# Building a Minibinder Along One Helix of a Bacterial DUF1643 Protein

The most distinctive feature of this site is a phenylalanine on a target helix, within reach of a binding partner. Leucines sit near it, and so do charged residues of both signs, so a binder here has to offer greasy surface and well-placed charge at once. The target is a DUF1643 domain-containing protein from bacteria, and the binder is a minibinder of 64 residues.

Target sequence: MSATYTKIICKPLNDRNKRFLLGKQGKVEMLAIGLNPSKANEEKLDPTSRNIQKIANNNGCDGWWLVNLYPKRTSKPINLPKNPDSMLIQQNLLFIKDLLQDPKFKIIKVLCCWGNHIDDHLYLKLQSFKILESIKEYNLSLYCMGNTKSGNPFHPAPMSINRFLGGIDRLKLIPY

Starting design: MTDAEADEAIDFFISRFESLGERGKQALKDLKRKHPKRFEEKLEENLPSISSDVKQALMDEFLS

A model of the two together, with the target as the first chain:
């Protein structure tokens, strides 16, 4: 079941440097947790967010939300800083906690999909555990598309899905 | 990672050690490798507040 008329939501609007949230409201929603945002916004999805939408629709969710371990926009994860902006990382965690408490979000499944670049910085690993701990309080099931050789959940980029997971139509989510 | 950030991370993982999976144990090992003095100090600070089974598991994983 696909979302039919809900427009894409991006928060904050018109910010070239950060993104806390991208998604589409539905009656039944998937929350994806990525590494960091790239270029997608309310006007145009990118290949990664298009794949998240397809994965949600293929798994019984007509809405989806994308949050990230760190909210700084870059298309090259190697450009993520060695030392995080501590205000920004706290704002991101609080945003996610507030989202989980808000009853207008109808999340039933969580997709972990940050890929191997989580290993670039310990603060990314710490954020993954803090975010998942918050999610655990709501008894939500955690899924992934499989684990990389390094033990991390695969990223939803087209190359990752096509090369390692057999394409989006054959993709089956497994417990995280 | 600053000393204060390392301290927070070490406390986070030690306090949850009983429920850590292999990813969490590896993250704590990485913290010990990168911040050995902070790890030692925070381990000693946390030992009195954890159960003897958790304490033994931590010692088995990290002391040699």
């Amino acid at each position: 079941m696909s979302a039919t008329y809900t427009k894409i939501i991006c928060k904050p609007l018109n910010d070239r440097n950060k993104r806390f949230l991208l998604g589409k409201q539905g009656k039944v929603e998937m929350l994806a947790i990525g590494l960091n945002p790239s270029k997608a916004n309310e006007e145009k999805l990118d290949p990664t967010s298009r794949n998240i939408q397809k994965i949600a629709n293929n798994n019984g969710c007509d809405g989806w939300w994308l949050v990230n371990l760190y909210p700084k926009r870059t298309s090259k994860p190697i450009n993520l800083p060695k030392n995080p902006d501590s205000m920004l990382i706290q704002q991101n965690l609080l945003f996610i906690k507030d989202l989980l408490q808000d009853p207008k979000f109808k999340i039933i499944k969580v997709l972990c999909c940050w890929g191997n670049h989580i290993d670039d910085h310990l603060y990314l690993k710490l954020q993954s555990f803090k975010i998942l701990e918050s999610i655990k309080e709501y008894n939500l099931s955690l899924y992934c598309m499989g684990n990389t050789k390094s033990g991390n959940p695969f990223h939803p980029a087209p190359m990752s899905i096509n090369r390692f997971l057999g394409g989006i139509d054959r993709l089956k989510l497994i417990p995280y | 990672m600053t000393d204060a950030e390392a301290d927070e991370a070490i406390d986070f993982f030690i306090s949850r050690f009983e429920s850590l999976g292999e990813r969490g144990k590896q993250a704590l090992k990485d913290l010990k490798r990168k911040h050995p003095k902070r790890f030692e100090e925070k381990l000693e600070e946390n030992l009195p507040s954890i159960s003897s089974d958790v304490k033994q598991a931590l010692m088995d994983e990290f002391l040699s």

The phenylalanine is F129. Every target residue discussed here is numbered 82 or higher, and every binder residue 64 or lower. Nothing has been measured at a bench: the structures are computed, and each effect is judged by how a structure prediction model rates the interface.

In the starting model, binder helix 1 supplies F12 and F13, which both pack on L126 and F129. Around them, E8 pairs with K130 and R16 with E133. Helix 2 adds R23 at Y176, D30 at K125 and L31 at L122, while M1 lies near N83, L122 and Y123. Each variant below is compared with the working design, which changes only when a variant is predicted to be better.

## Around F129 and its charged neighbours

The first variant combines F13L, I14V, R23A and H35Y. The interface with the target after these substitutions is plausibly less stable. In the working design, F13 packs on L126 and F129, and R23 both packs on Y176 and hydrogen-bonds to it; I14 and H35 have no steady contact. The model gives no trustworthy placement for the variant, so its new contacts are unknown. Alanine's short, nonpolar side chain cannot replace arginine's hydrogen bond, which may contribute, but four changes arrive together. The working design stays as it is.

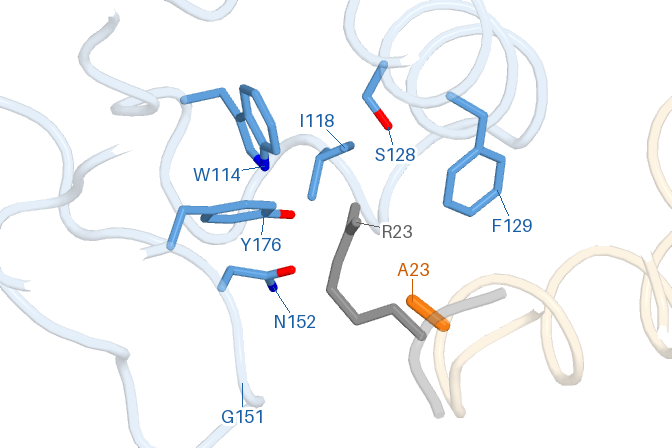
The binder's R23A substitution, with the old side chain in gray, the new one in orange and target residues, including F129 and Y176, in blue. Each close-up shows one of several predicted models, with close polar atoms joined by dashes; the text goes by what most predictions agree on, which may be fewer bonds.

The next variant carries E8I, A9P, R23L and A27F. If the binder is given this set, it will likely bind the target much worse. E8 forms a salt bridge with K130, A9 packs on L126, R23 holds Y176, and A27 only grazes L122 and K125. Again the predicted pose is too uncertain to read. Isoleucine has no charge to offer K130, a probable cost, though the set cannot be untangled. None of it is kept.

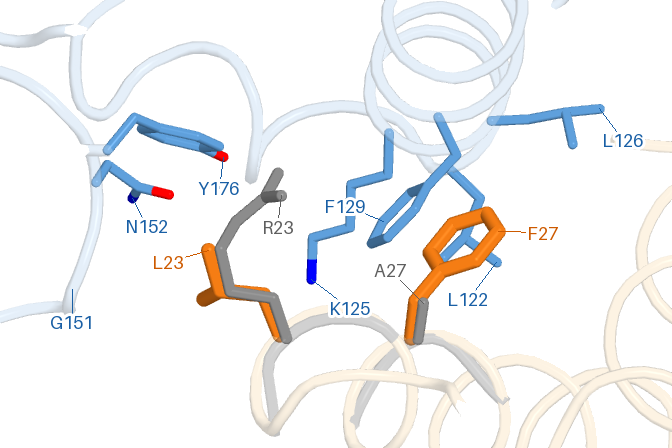
The binder's R23L and A27F substitutions, laid onto the earlier design's pose, near target residues L122, K125, F129 and Y176.

Now E5D, E8D, R16N and K34N are made together. The predicted affinity of this variant, set against the working design, comes out behind. E8 and R16 are the charged partners of K130 and E133; E5 and K34 make only marginal contact, with P84 and L122. No reliable new contacts can be listed. Asparagine lacks the charge that R16 offers E133, so that pairing is presumably lost, but its share of the effect is unknown. The working design is unchanged.

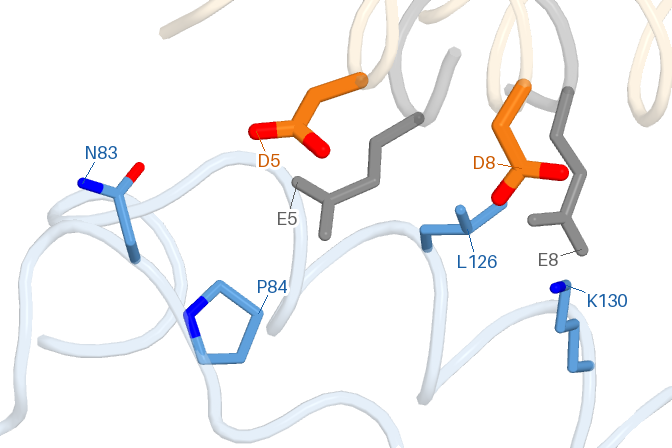
The binder's E8D and E5D substitutions near target residues N83, P84, L126 and K130.

## The N-terminus at L122

M1D is a single substitution. Binding is evaluated for it by prediction, and it helps binding by a large margin. M1 packs on L122 and Y123, and its backbone hydrogen-bonds to N83; D1 packs only on L122. Elsewhere, E8 now packs on L126, A9 on L122 and A27 on F129, while F13 loses L126 and D30 loses its salt bridge with K125. The effect belongs to M1D, but D1's own contacts don't explain its size; the wider rearrangement may matter more. D1 is carried forward.

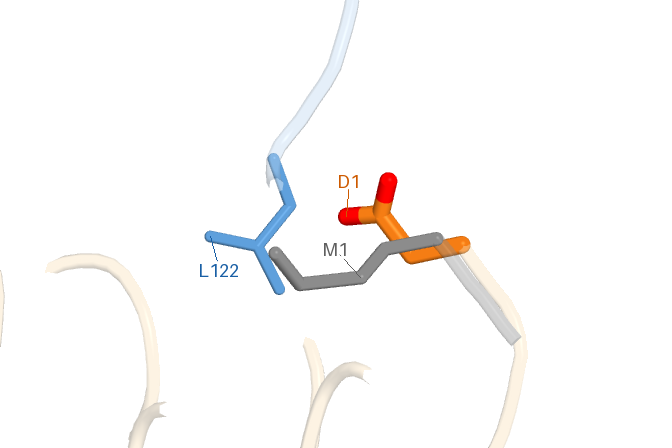
The binder's M1D substitution, with the old binder laid onto the new pose, near target residue L122.

E8Q, F13W, R16I and R23F come next. The interface with the target after these substitutions is plausibly much less stable. In the working design, E8 and R16 keep their salt bridges, F13 packs on F129, and R23 packs on F129 and Y176 while hydrogen-bonding to N147. In the variant, the binder settles in a different place: Q8 hydrogen-bonds to Q91, W13 packs on Q91, L94 and F95, I16 on F95, and F23 on L94, K97, D98 and Q101, with a backbone hydrogen bond to D98. Three charged side chains are gone, which may weaken the hold on the original site. The set is dropped.

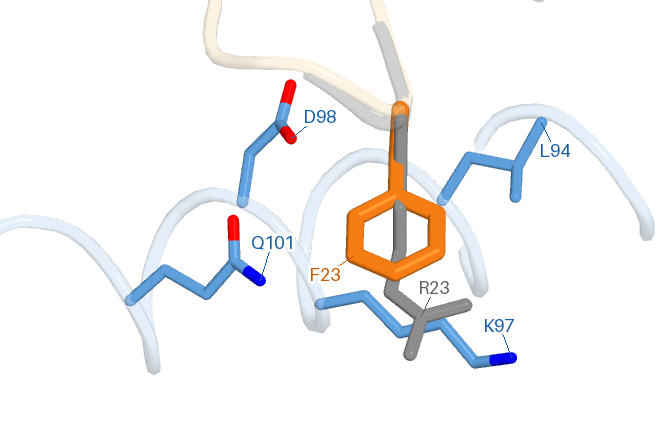
The binder's R23F substitution, with the old binder laid onto the new pose, near target residues L94, K97, D98 and Q101.

A gentler-looking set follows: A6K, A9V, F13L and A27T. If the binder is given these, it will likely bind the target worse. The direct contacts barely change: K6 still only brushes L122, V9 packs on L122 and L126 as A9 does, and L13 and T27 remain on F129. What disappears is R23's packing on F129, although R23 itself is untouched. That loss fits the result without showing which substitution causes it. The working design keeps its alanines and F13.

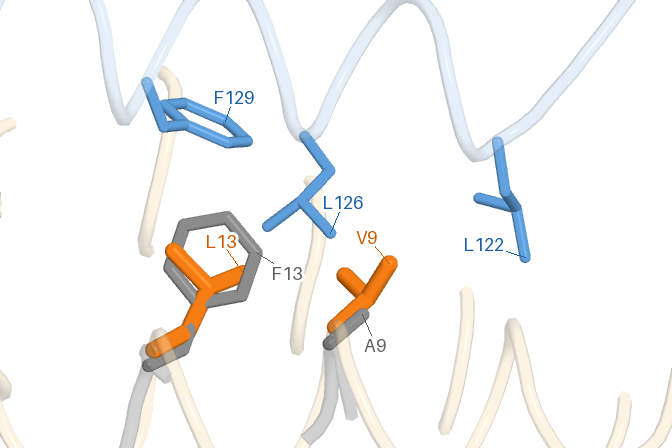
The binder's A9V and F13L substitutions near target residues L122, L126 and F129.

## From F12 to the P84 edge

F12L is tested alone. The predicted affinity of the F12L variant, set against the working design, comes out far behind. F12 packs on L126, F129, K130 and E133, a broader reach than any other binder side chain here. With leucine, the model finds no dependable pose. Leucine is also nonpolar, so greasiness alone is evidently not enough; the likely loss is the flat aromatic ring. Because this is a single change, the effect can be assigned to F12, which stays.

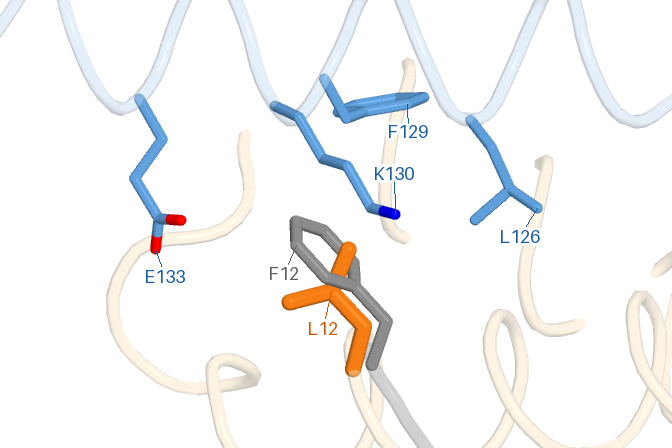
The binder's F12L substitution near target residues L126, F129, K130 and E133.

T2S, E5I, A6V and V54T are combined. Binding is evaluated for the set by prediction, and the set helps binding, by a plain margin. E5 lightly touches K82, P84, L122 and Y123; I5 packs firmly on P84, L122 and Y123. A6 grazes L122, while V6 packs on it. Position 2 still only grazes N83, and position 54 has no contact before or after. The extra nonpolar surface against L122 is a reasonable explanation, though the four are never separated. All four are carried forward.

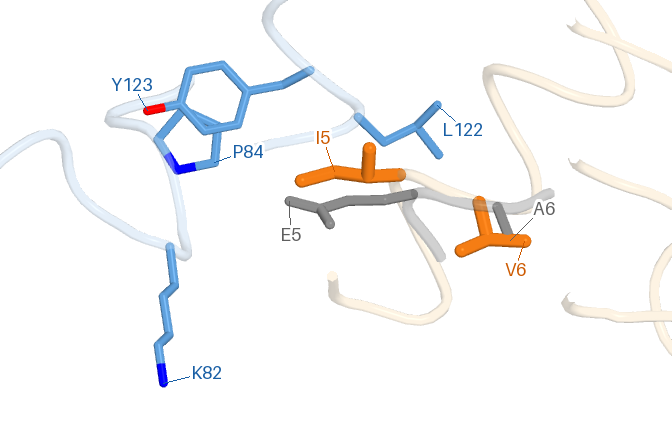
The binder's E5I and A6V substitutions near target residues K82, P84, L122 and Y123.

## Between Y176 and the N-terminus

The variant with A9S, F12V, F13M and R23Y is next. The interface with the target after these substitutions is plausibly much less stable. A9 packs on L122 and L126, F12 on its four partners, F13 on F129, and R23 on F129 and Y176 with its hydrogen bond to N147. No pose is predicted with confidence. Valine is smaller than phenylalanine and has no ring, so F12V is a natural suspect, but it is not isolated. Nothing is carried forward.

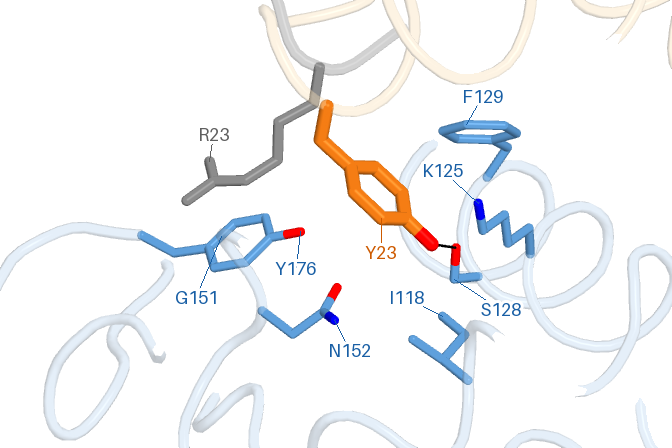
The binder's R23Y substitution near target residues F129, G151, N152 and Y176.

D1L, S2Y, R16H and R23I are made together. If the binder is given them, it will likely bind the target much worse. By now D1 hydrogen-bonds to the backbone of L122 as well as packing on it; L1 has no steady contact, and neither does Y2. H16 still packs on E133 but loses the salt bridge. I23 keeps F129 but gives up Y176 and N147. Leucine and isoleucine cannot make side-chain hydrogen bonds, which probably accounts for part of the loss. The working design stands.

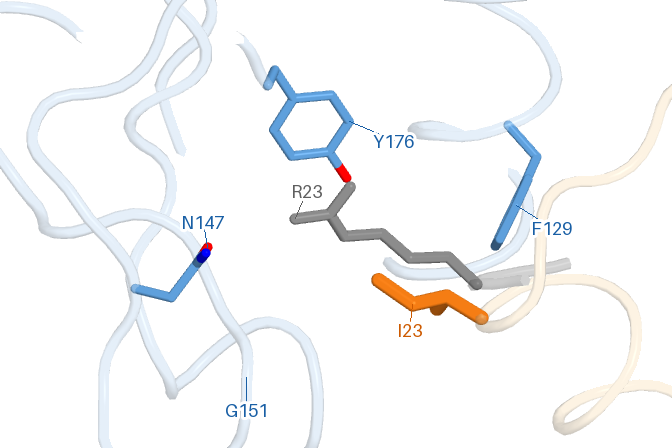
The binder's R23I substitution near target residues F129, N147, G151 and Y176.

F13M now appears by itself. The predicted affinity of the F13M variant, set against the working design, comes out about even. F13 packs on F129, and so does M13. Both side chains are sizeable and nonpolar, which probably explains the tolerance. A tie does not displace the working design, so F13 remains.

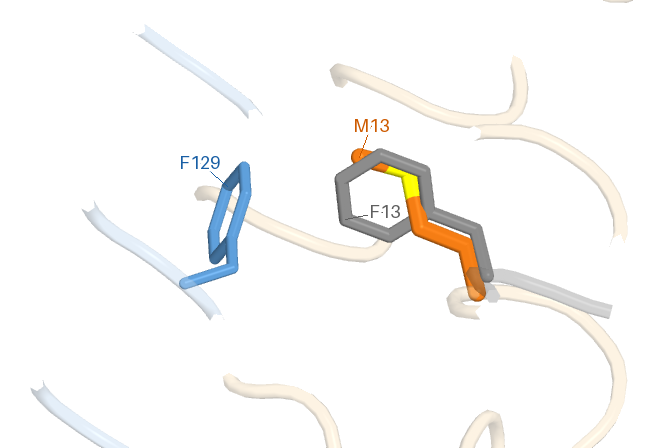
The binder's F13M substitution near target residue F129.

P48G lies in helix 3. Binding is evaluated for it by prediction, and it neither helps nor hurts noticeably. Neither P48 nor G48 has a steady contact with the target, which fits the flat result. P48 is kept.

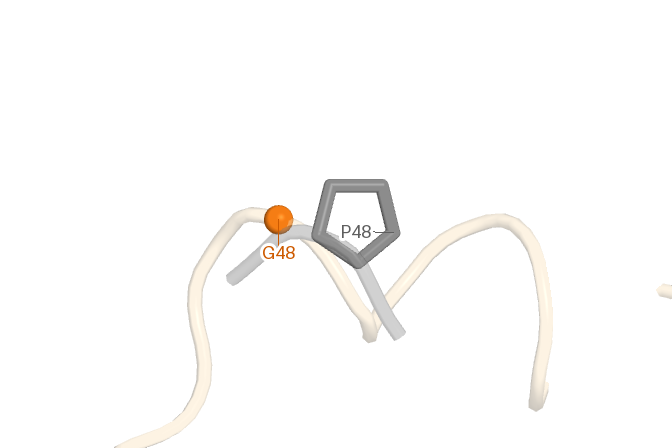
The binder's P48G substitution, with no target residue close enough to be drawn.

## Helix 1 against the target helix

D1Q, E8A, A9I and F12Y form the next variant. The interface with the target after these substitutions is plausibly much less stable, yet many contacts survive. Q1 hydrogen-bonds to the backbones of D120 and L122 and packs on H121 and L122. I9 adds K125 to A9's partners. Y12 stops packing on E133 but hydrogen-bonds to it and to the backbone of F129. On the debit side, A8 has no steady contact, and R23 loses F129. Alanine cannot pair with K130, a likely part of the cost. The set is discarded.

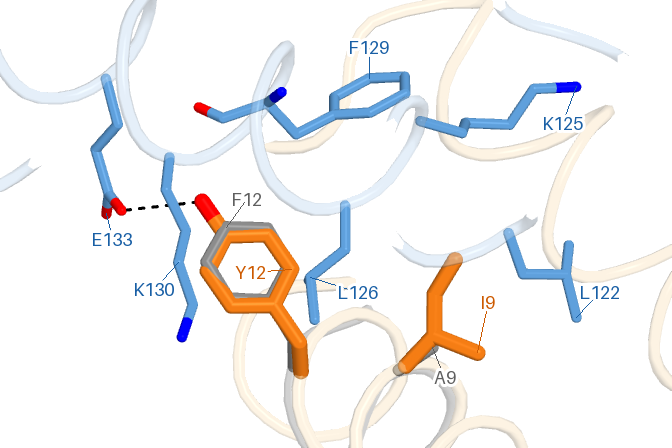
The binder's F12Y and A9I substitutions near target residues L122, K125, L126, F129, K130 and E133.

I5K, E8K, F13V and R16T follow. If the binder is given these, it will likely bind the target much worse. I5 packs on P84, L122 and Y123, E8 pairs with K130, F13 packs on F129, and R16 pairs with E133. The variant's placement is unresolved. At position 8, lysine would set positive charge against the positive K130, a probable source of repulsion, though the other three changes may matter too. The working design is retained.

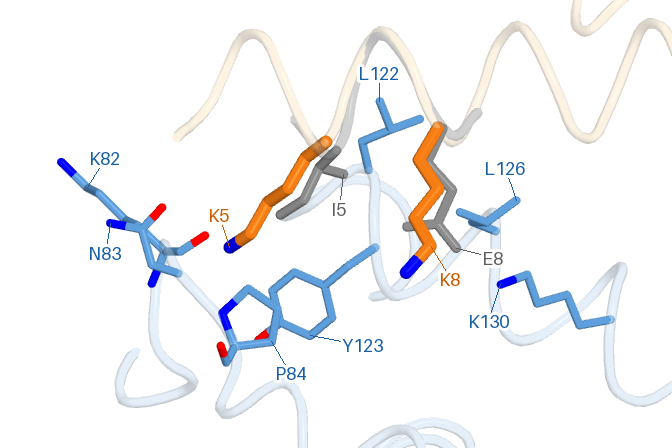
The binder's I5K and E8K substitutions, laid onto the earlier design's pose, near target residues P84, L122, Y123 and K130.

E18I is a single substitution further along helix 1. The predicted affinity of the E18I variant, set against the working design, comes out about even. Neither side chain has a steady target contact, so even a change from charged to greasy has little to act on at the interface. E18 stays.

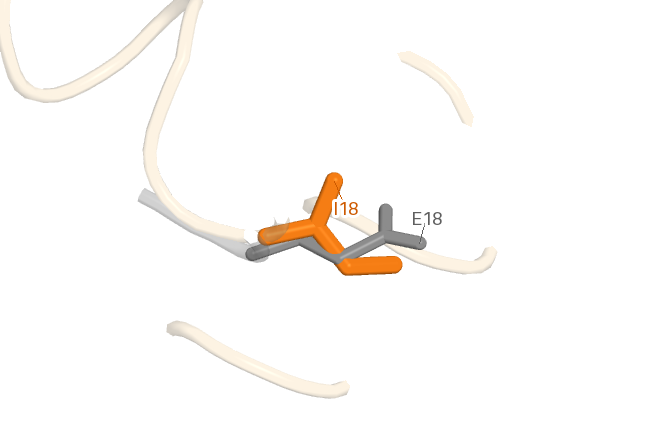
The binder's E18I substitution, with no target residue close enough to be drawn.

## Both helices, and the surface beyond

D1M, A9L, R16N and R23S are combined, with D1M restoring the starting residue. Binding is evaluated for the set by prediction, and the set hurts binding badly. At stake are D1's hydrogen bond to the backbone of L122, A9's packing on L122 and L126, R16's salt bridge with E133, and R23's contacts with F129, Y176 and N147. The model cannot say with confidence what replaces them. Serine is much shorter than arginine and uncharged, so R23's span is probably lost, but no single change can be blamed. None is adopted.

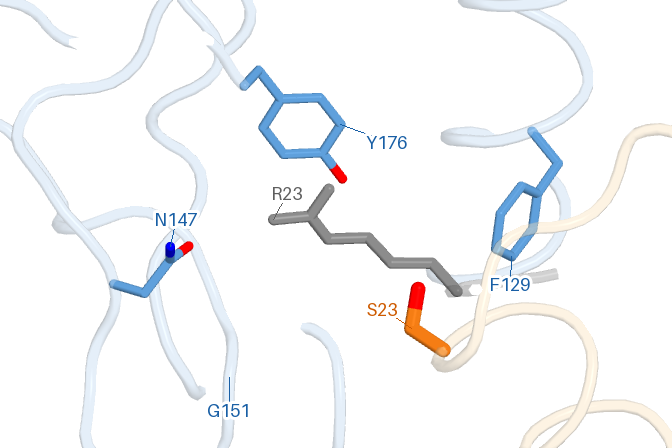
The binder's R23S substitution near target residues F129, N147, G151 and Y176.

I5N, A9E, F13Y and G24A come together. The interface with the target after these substitutions is plausibly much less stable. I5 and A9 both pack on L122, with I5 also reaching P84 and Y123 and A9 reaching L126; F13 packs on F129, and G24 merely skims it. No firm pose emerges. A9E would bring a charge to a spot lined by leucines, an unfavorable match and a possible contributor. The working design is unchanged.

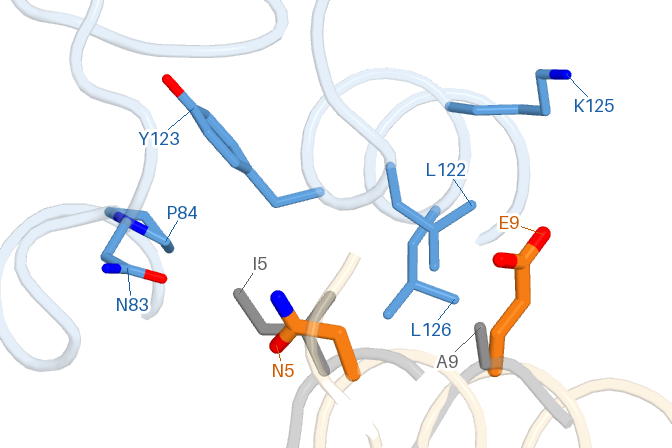
The binder's I5N and A9E substitutions near target residues P84, L122, Y123, K125 and L126.

K55R, in helix 4, is tested alone. If the binder is given K55R, it will likely bind the target no differently. There is no steady contact before or after, and the positive charge is preserved. K55 stays.

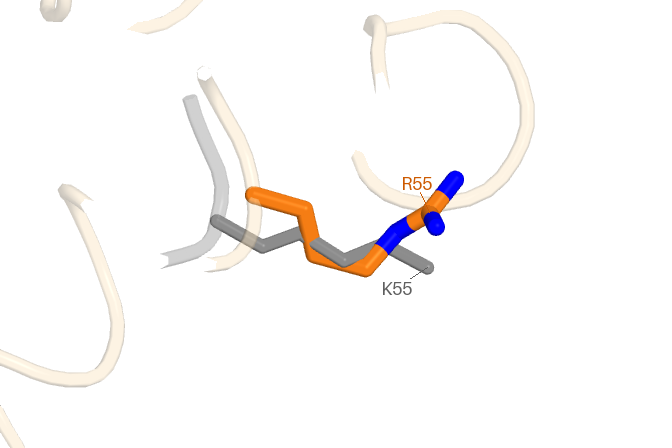
The binder's K55R substitution, with no target residue close enough to be drawn.

The last variant joins D1E, E8D, F12I and L31P. Its predicted affinity, set against the working design, comes out far behind. D1 and L31 both contact L122, E8 pairs with K130 and packs on L126, and F12 spans L126 to E133. The resulting pose is not reliable enough to interpret. Proline tends to disrupt helices, so L31P may disturb helix 2, but F12I and the two acid swaps are equally present. The set is not kept.

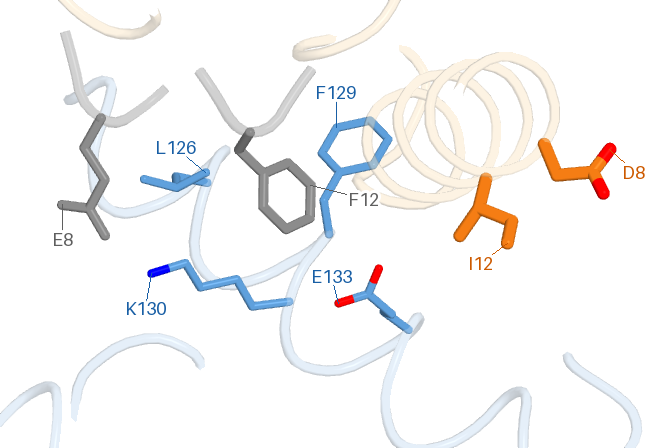
The binder's F12I and E8D substitutions, laid onto the earlier design's pose, near target residues L126, F129, K130 and E133.

The overall best is therefore the starting design plus M1D, T2S, E5I, A6V and V54T, predicted to bind far better than the start.

Final design: DSDAIVDEAIDFFISRFESLGERGKQALKDLKRKHPKRFEEKLEENLPSISSDTKQALMDEFLS

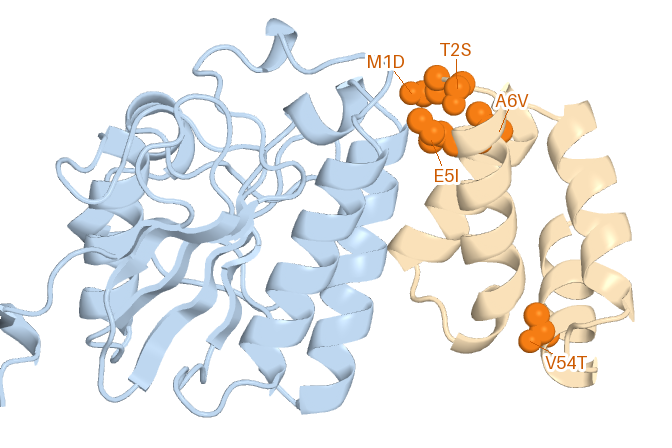
The whole final complex, with the target in pale blue, the binder in pale orange and the side chains that differ from the start as orange spheres.

## What this target wants from a binder

The predictions favor an aromatic residue at the center, and F12 is the clearest case: leucine alone is costly there, and sets containing valine, tyrosine or isoleucine also fall far behind. Its neighbor F13 is more forgiving, since methionine alone holds its own on F129.

Around that center, the predictions favor an acid at position 8 facing K130 and arginine at position 16 facing E133. R23 belongs with them, reaching F129, Y176 and N147. Every variant that alters any of these three is predicted to be worse, but always alongside other changes, so their individual weights remain open.

Toward the N-terminus, aspartate at position 1 has direct support over methionine. Nonpolar I5 and V6, against L122 and its neighbors, have support only as part of a set. A9 sits close to L122 and L126; no replacement there accompanies a gain, though none is tested alone. L31 also touches L122, and its one replacement, proline, comes in a losing set.

What the predictions advise against most clearly is trimming F12's ring. With less certainty, they caution against removing or reversing the charges that face K130 and E133, and against putting polar or charged groups where I5 and A9 meet greasy residues. Positions 18, 48 and 55, away from the target, tolerate the single changes tried, so they offer freedom but little predicted gain in binding.